# Editing a nanobody against a DUF4279 domain-containing protein

The target was a DUF4279 domain-containing protein from Thalassoglobus.

Target sequence: MSVLRVYGQSLDLDAALAACRLKVCATQCRGEKGVSDSDRGFSQNAIFVEFTDVGIDDFERQVENALSFLSQNQTAIADLVGARGVEEAYLDCCIPRLDVAAQSAVFSTRLVHAAGRLNLGLCLSLYEVS

Starting nanobody, numbered sequentially along its chain: EVQLVESGGGLVQPGGSLRLSCTASGMTTFIPGMGWYRQAPGNQRELAATIFFGGYKNYADSVKGRFTISRDKNTVYLQMNSLKPEDTAVYYCHLSALPTPRSAPQYWGQGTQVTVSS

This is the structural model for those sequences.
Amino acid sequence: MSVLRVYGQSLDLDAALAACRLKVCATQCRGEKGVSDSDRGFSQNAIFVEFTDVGIDDFERQVENALSFLSQNQTAIADLVGARGVEEAYLDCCIPRLDVAAQSAVFSTRLVHAAGRLNLGLCLSLYEVS
Amino acid sequence: EVQLVESGGGLVQPGGSLRLSCTASGMTTFIPGMGWYRQAPGNQRELAATIFFGGYKNYADSVKGRFTISRDKNTVYLQMNSLKPEDTAVYYCHLSALPTPRSAPQYWGQGTQVTVSS
């Protein structure tokens, strides 16, 4: 599951969720202890929207599905990213961390441009699989 | 507070089967990955199996074909078939939380003993 991540310390989750036309898959409340390595809990409120359920081993399809997601939902994404209290937002694509000397993943020029127009950063998350 | 509750370990004869389970409680957000690591006496902790969103699974070479990992929301299972004495270890539930640029939180269970002996 690759997700759009939207963060803000002052992000009003109730208001943003009530107005959101995207399928939210999860939220995160600032200060809530969902992670035991943090005595202070989460530092920001967050909204997560799944844009694909493609596995971490198919980065090219994650990029293709991200493009389709942005194309089909431009206004809804712009409204969410522009909501009061939003501080940062990005598309999170994923790869497995392989035991190799070097590893690369290329975001297409089209995705970089489309994300930029919507004020979205690009995130690459590497997951230790071995 | 996140807590990992493990079950299913025990003593079994070679060729036998066990099913481990682990439930993450106190987690209110997306969990990208869960899995099992194991540690035999005198050895380093090593991967047994992991499962990530989208159904991506990874197994240590030593367990491929014998172990099957599966997941239902916040519960991960390890079906261990055709067990060998070499599989004797403490099995630790592992959870990978959503990473940030500055943090990649991970959680470990207390471990459950699996002993394969005649």

Every structure here, and every gain, loss or tie, is a computational estimate rather than a measurement.

## 1. Leu98→Asp

The binder's Leu98, in CDR3, lay against target Arg5 and Phe48. For the Leu98→Asp candidate, we'd expect binding to be far weaker than that of the starting design, which remained the parent sequence. The complex could not be modelled reliably. Aspartate might have paired with the arginine, but burying a charge beside phenylalanine probably cost too much.

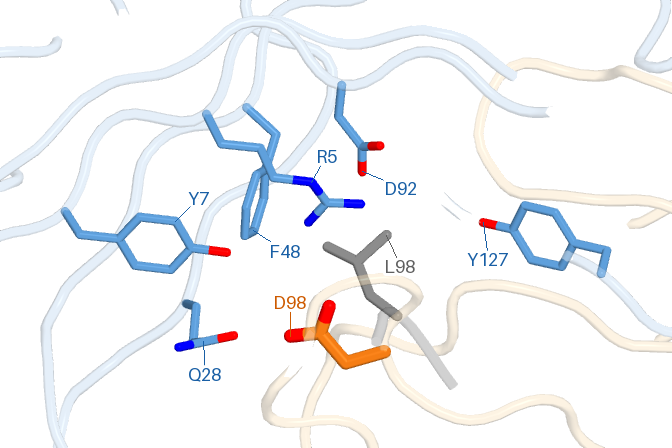
Leu98→Asp, with the old side chain gray, the new one orange, and target residues including Arg5 and Phe48 blue. Here and below, any dashes link polar atoms that lie close in one sampled model; the description keeps to bonds found in a majority of the models.

## 2. Phe53→Tyr, Tyr56→Thr, Tyr107→Pro

In CDR2, Phe53 touched target Met1, Ile56 and Cys94, and Tyr56 touched target Ile56, Asp57 and Val129. CDR3's Tyr107 met target Val35. Against the parent sequence, this candidate's predicted binding was judged far worse. Its placement was uncertain, and no single edit could be blamed.

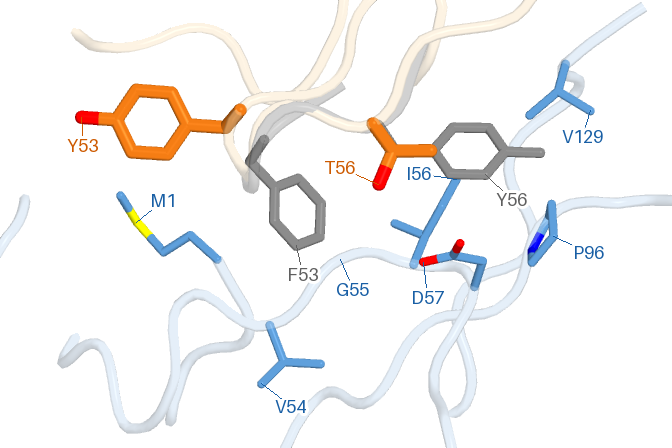
Phe53→Tyr and Tyr56→Thr, laid onto the parent's pose near target Met1, Ile56 and Val129.

## 3. Tyr56→Trp

This edit enlarged the binder ring resting on target Ile56, Asp57 and Val129. As a variant of the parent sequence, it was predicted to be about equally effective and was not kept. Tryptophan reached the same partners, suggesting that either aromatic suited this patch.

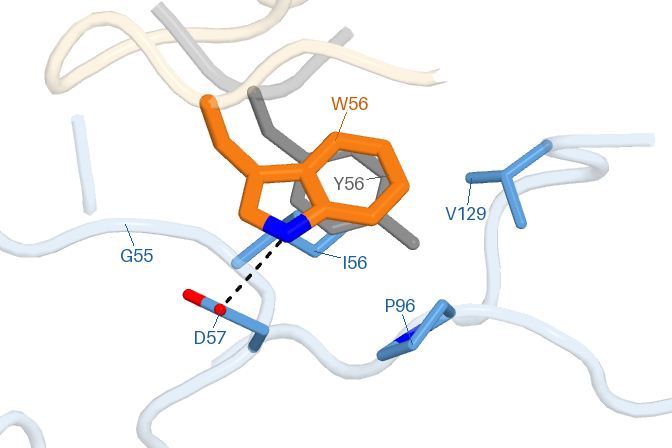
Tyr56→Trp beside target Ile56, Asp57 and Val129.

## 4. Phe30→Ala, Ala97→Pro, Tyr107→Ala

CDR1's Phe30 touched target Met1. In CDR3, Ala97 had no lasting contact and Tyr107 leaned on target Val35. Were the binder to take on these edits, the predicted result would be essentially no change, so the parent stayed. Both new alanines kept their partners, and binder Pro97 and Met27 reached target Val35. Either the rings were dispensable or the added contacts compensated.

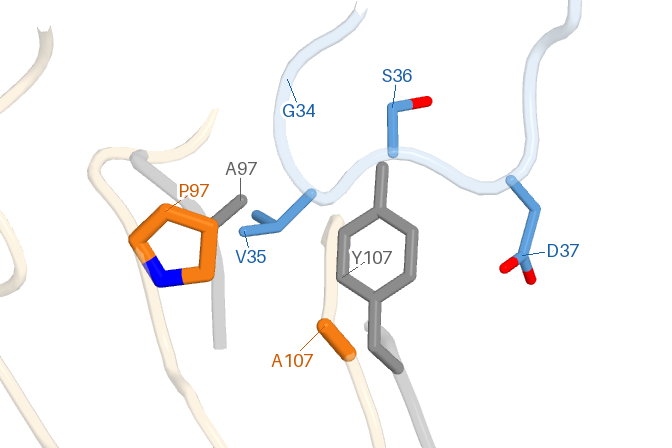
Tyr107→Ala and Ala97→Pro near target Gly34, Val35 and Ser36.

## 5. Gly26→Tyr, Met27→Tyr, Thr50→Asp

CDR1's Gly26 and Met27 had no consistent partners, while CDR2's Thr50 grazed target Val129. The candidate was one to drop, predicted to bind worse. No dependable complex emerged, so the contacts could not separate the effects of added bulk and added charge.

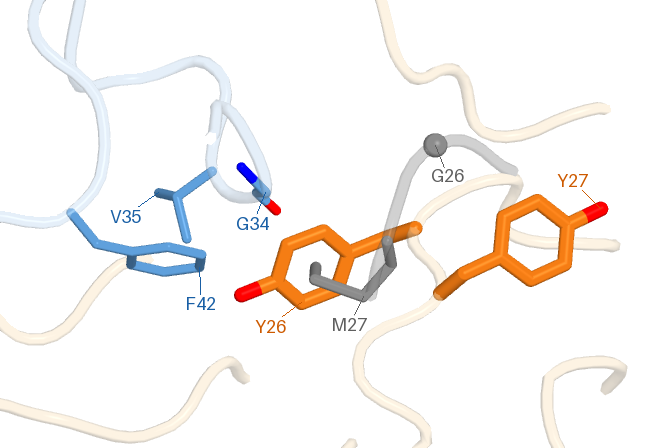
Gly26→Tyr and Met27→Tyr, laid onto the parent's pose near target Gly34, Val35 and Phe42.

## 6. Phe30→Tyr

This edit added a hydroxyl to the CDR1 ring touching target Met1. We'd expect binding on par with that of the parent sequence, which was retained. Tyr30 hydrogen-bonded to the backbone of target Met1 and reached Val3, but binder Thr28 lost its packing against target Glu32, perhaps cancelling the benefit.

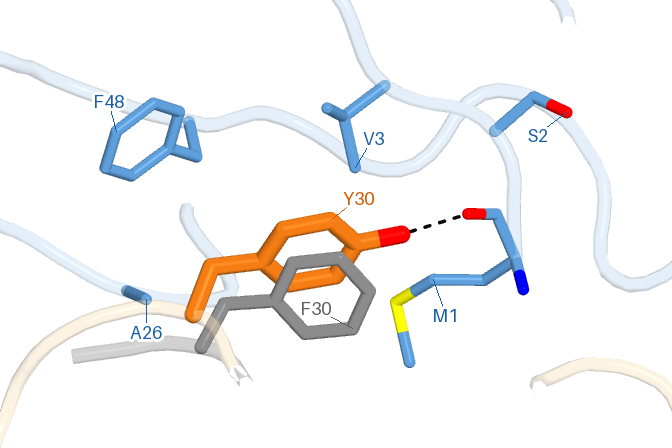
Phe30→Tyr beside target Met1 and Val3.

## 7. Phe30→Trp, Phe53→Ile, Tyr56→Ser

Together, these binder aromatics covered target Met1, Ile56, Asp57, Cys94 and Val129. Compared with the parent sequence, the candidate's computed binding was far worse. It found no convincing orientation. Stripping both CDR2 rings from a largely hydrophobic surface was a plausible cause, though not an isolated one.

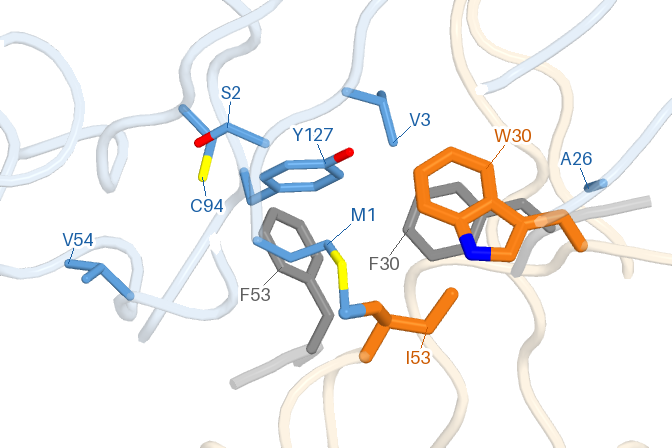
Phe30→Trp and Phe53→Ile near target Met1, Val3 and Cys94.

## 8. Phe52→Asn

CDR2's Phe52 nestled among target Ile56, Tyr127 and Val129. As a variant of the parent sequence, Phe52→Asn was modelled as a far weaker binder. The resulting pose was unreliable. A small polar amide probably could not replace the ring in this hydrophobic cluster.

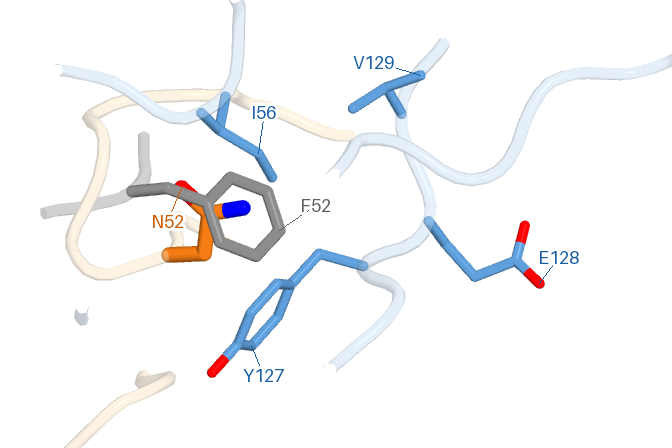
Phe52→Asn among target Ile56, Tyr127 and Val129.

## 9. Phe30→Asn, Phe53→Gly, Gly54→Tyr

Both binder phenylalanines touched target Met1, while CDR2's Gly54 brushed target Asp53 and Gly55. Were the binder to take on these edits, the predicted result would be a large loss of binding. The model gave no trustworthy contacts; lost hydrophobic cover or a reshaped CDR2 could have been responsible.

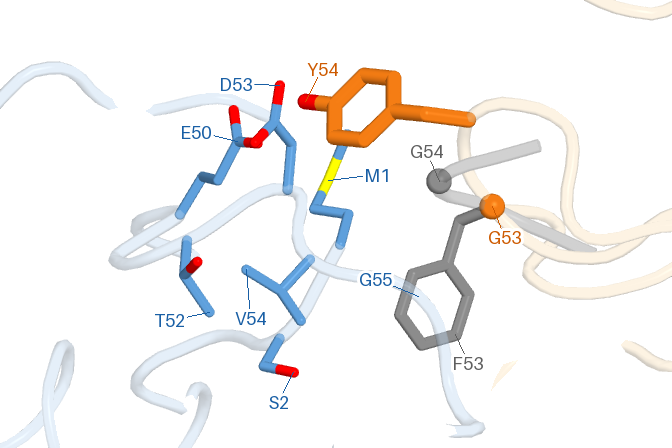
Gly54→Tyr and Phe53→Gly, laid onto the parent's pose near target Met1, Asp53 and Gly55.

## 10. Phe30→Val, Phe53→Tyr, Tyr56→Lys

These edits again changed the binder rings over target Met1, Ile56 and Val129. This candidate was a discard, expected to bind far worse. Its position on the target was unresolved. Like candidates 2 and 7, it altered binder positions 53 and 56 together, leaving their effects entangled.

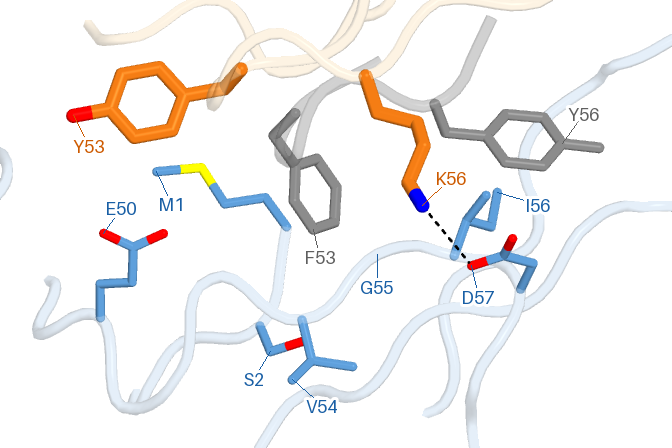
Phe53→Tyr and Tyr56→Lys near target Met1, Ile56 and Asp57.

## 11. Pro32→Asp, Leu98→Pro

CDR1's Pro32 rested on target Tyr127, and binder Leu98 on target Arg5 and Phe48. For this pair, we'd expect binding far weaker than the parent's. No clear binding mode emerged. Aspartate may have repelled target Asp92, or proline may have distorted CDR3.

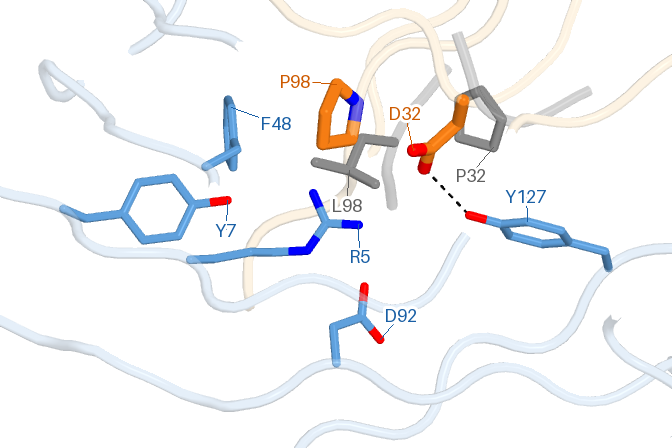
Leu98→Pro and Pro32→Asp near target Arg5, Phe48, Asp92 and Tyr127.

## 12. Gly33→Leu, Phe53→His

CDR1's Gly33 made no persistent contact, while binder Phe53 met target Met1, Ile56 and Cys94. The candidate's predicted binding was judged better than the parent's, and it became the parent sequence.

Leu33 reached target Tyr127 and Val129. His53 stayed against target Met1 and hydrogen-bonded to Glu50, while binder Phe52 exchanged target Val129 for Met1 and Cys94. Leucine plausibly filled a hydrophobic gap and histidine supplied a ring with a polar partner, but neither was tested alone.

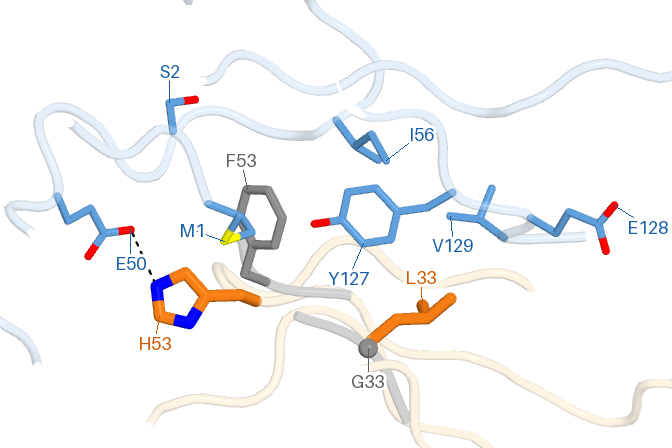
Phe53→His and Gly33→Leu near target Met1, Glu50, Tyr127 and Val129.

## 13. Phe30→Trp, Tyr56→Gly

Binder Phe30 now touched target Met1, Val3, Cys25 and Ala26, and binder Tyr56 still covered target Ile56, Asp57 and Val129. As a variant of the new parent, this was predicted to be a weaker binder. Trp30 additionally reached target Phe48 and Glu50, but Gly56 lost hold of the target. The bared patch probably outweighed the larger ring's extra reach.

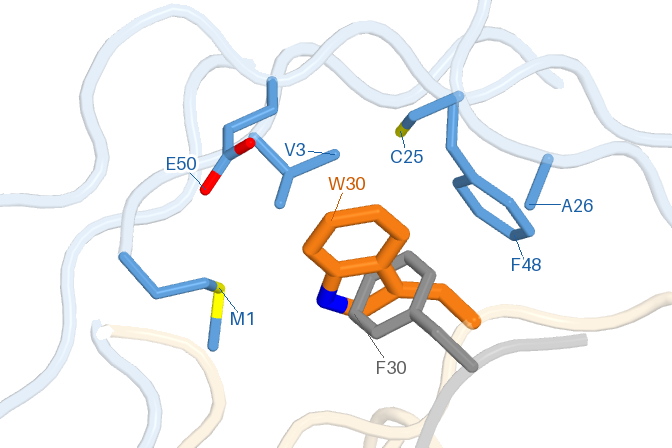
Phe30→Trp among target Met1, Val3, Phe48 and Glu50.

## 14. Asn58→Thr

CDR2's Asn58 hydrogen-bonded to the backbone of target Val129 and touched Ser130. With threonine there, the predicted result was an improvement in binding, and the edit was carried forward. Thr58 kept both interactions and also pressed against target Val129, while binder Phe30 gained target Phe48. Threonine likely suited the site by combining a hydrogen-bonding group with a nonpolar methyl.

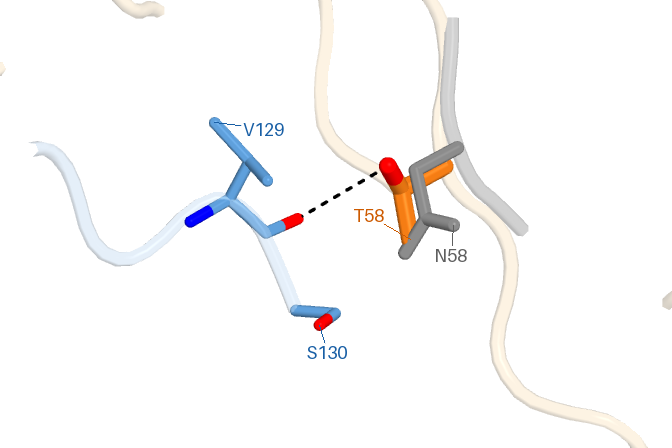
Asn58→Thr beside target Val129 and Ser130.

## 15. Thr28→Ser

CDR1's Thr28 lay against target Glu32. The candidate brought no real predicted gain or loss, and the parent stood. Ser28 traded that packing for a hydrogen bond to the same glutamate, and binder Pro105 left target Val35, apparently an even exchange.

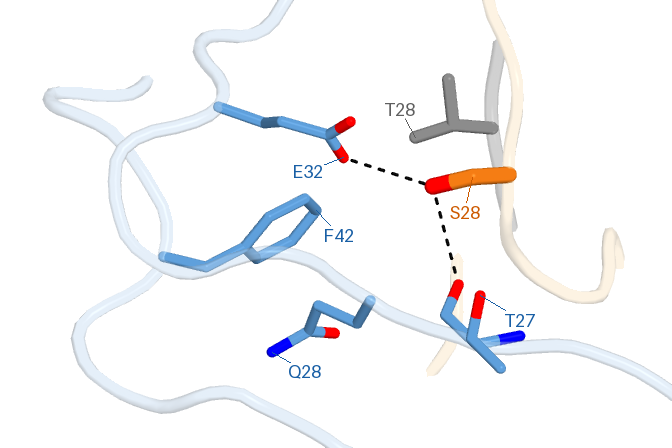
Thr28→Ser near target Gln28 and Glu32.

## 16. Thr28→Ser, Pro32→Arg, Ser96→Val

Binder Thr28 touched target Glu32, binder Pro32 met target Met1 and Tyr127, and CDR3's Ser96 had no regular partner. For this candidate, we'd expect binding far stronger than the parent's, and all three edits entered the parent sequence.

Arg32 formed a salt bridge with target Asp92 and both hydrogen-bonded to and lay along Tyr127. Ser28 bonded to target Glu32, while Val96 only skimmed target Tyr127. The binder shifted, bringing its Thr29 onto target Gln28 and Phe42 and taking its Leu33 off target Val129. Since Thr28→Ser alone was neutral, charge pairing by arginine seemed the likeliest explanation, although Val96 could have contributed.

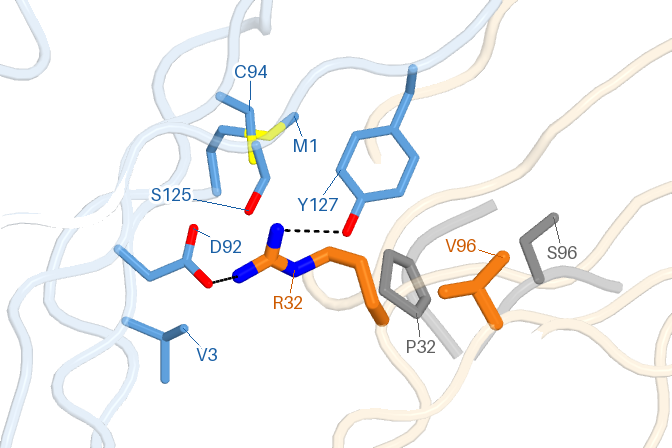
Pro32→Arg and Ser96→Val near target Asp92, Ser125 and Tyr127.

## 17. Leu95→Pro

Leu95, at the base of CDR3, made only glancing contact with target Val35. The candidate was one to drop, computed to bind far worse. Pro95 settled against that valine, but binder Leu98 lost its backbone hydrogen bond to target Tyr7, amid other gains and losses. The contacts did not fully explain so large a fall; proline may have strained the loop's backbone.

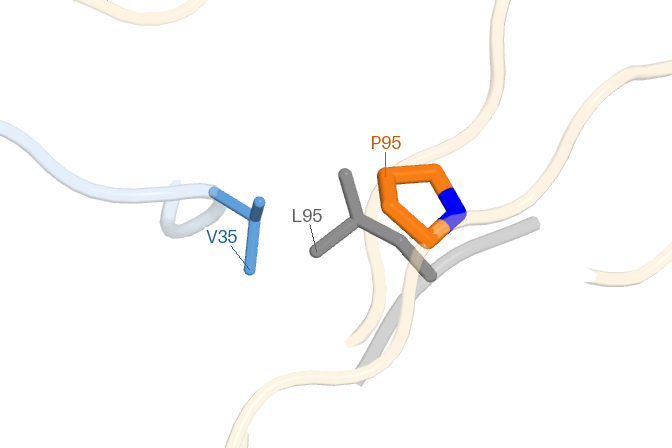
Leu95→Pro beside target Val35.

## The final design

Candidate 16 was the best overall, with a confidently modelled interface and predicted binding far better than the starting design's. It carried Thr28→Ser, Pro32→Arg, Gly33→Leu, Phe53→His, Asn58→Thr and Ser96→Val.

Final sequence: EVQLVESGGGLVQPGGSLRLSCTASGMSTFIRLMGWYRQAPGNQRELAATIFHGGYKTYADSVKGRFTISRDKNTVYLQMNSLKPEDTAVYYCHLVALPTPRSAPQYWGQGTQVTVSS

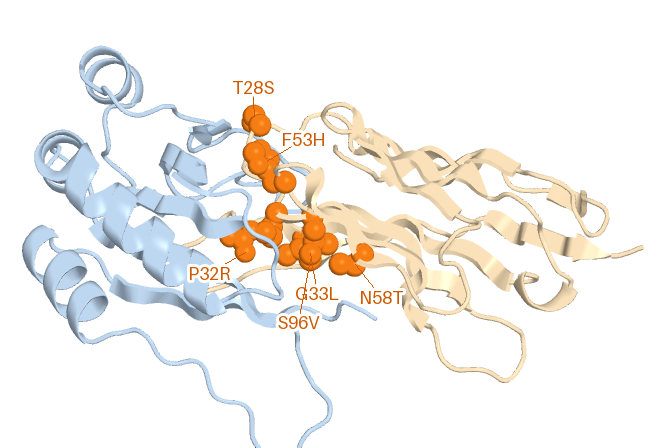
The final complex, with the target pale blue, the binder pale orange and side chains that differ from the start as orange spheres.

## What this target wants

The predictions favored a hydrophobic centre with matched polar partners around it. Binder position 52 preferred phenylalanine against target Met1, Ile56 and Tyr127, and position 98 preferred leucine beside target Arg5. Position 56 accepted tyrosine or tryptophan over target Ile56, while threonine beat asparagine at 58, beside target Val129.

The favored combinations also placed binder Arg32 opposite target Asp92, binder Leu33 on target Tyr127, and binder His53 by target Glu50, though none was tested singly. In the final model, the binder's unedited Thr100 made backbone hydrogen bonds to target Arg5 and Tyr7, and its Arg102 paired with target Glu88. Binder positions 28, 30 and 107 looked more forgiving.

The predictions argued against a small polar residue at binder position 52, an acid at 98 and proline at 95. Less certainly, because other edits came along, they disfavored an acid at 32, proline at 98 and removing the ring at 56.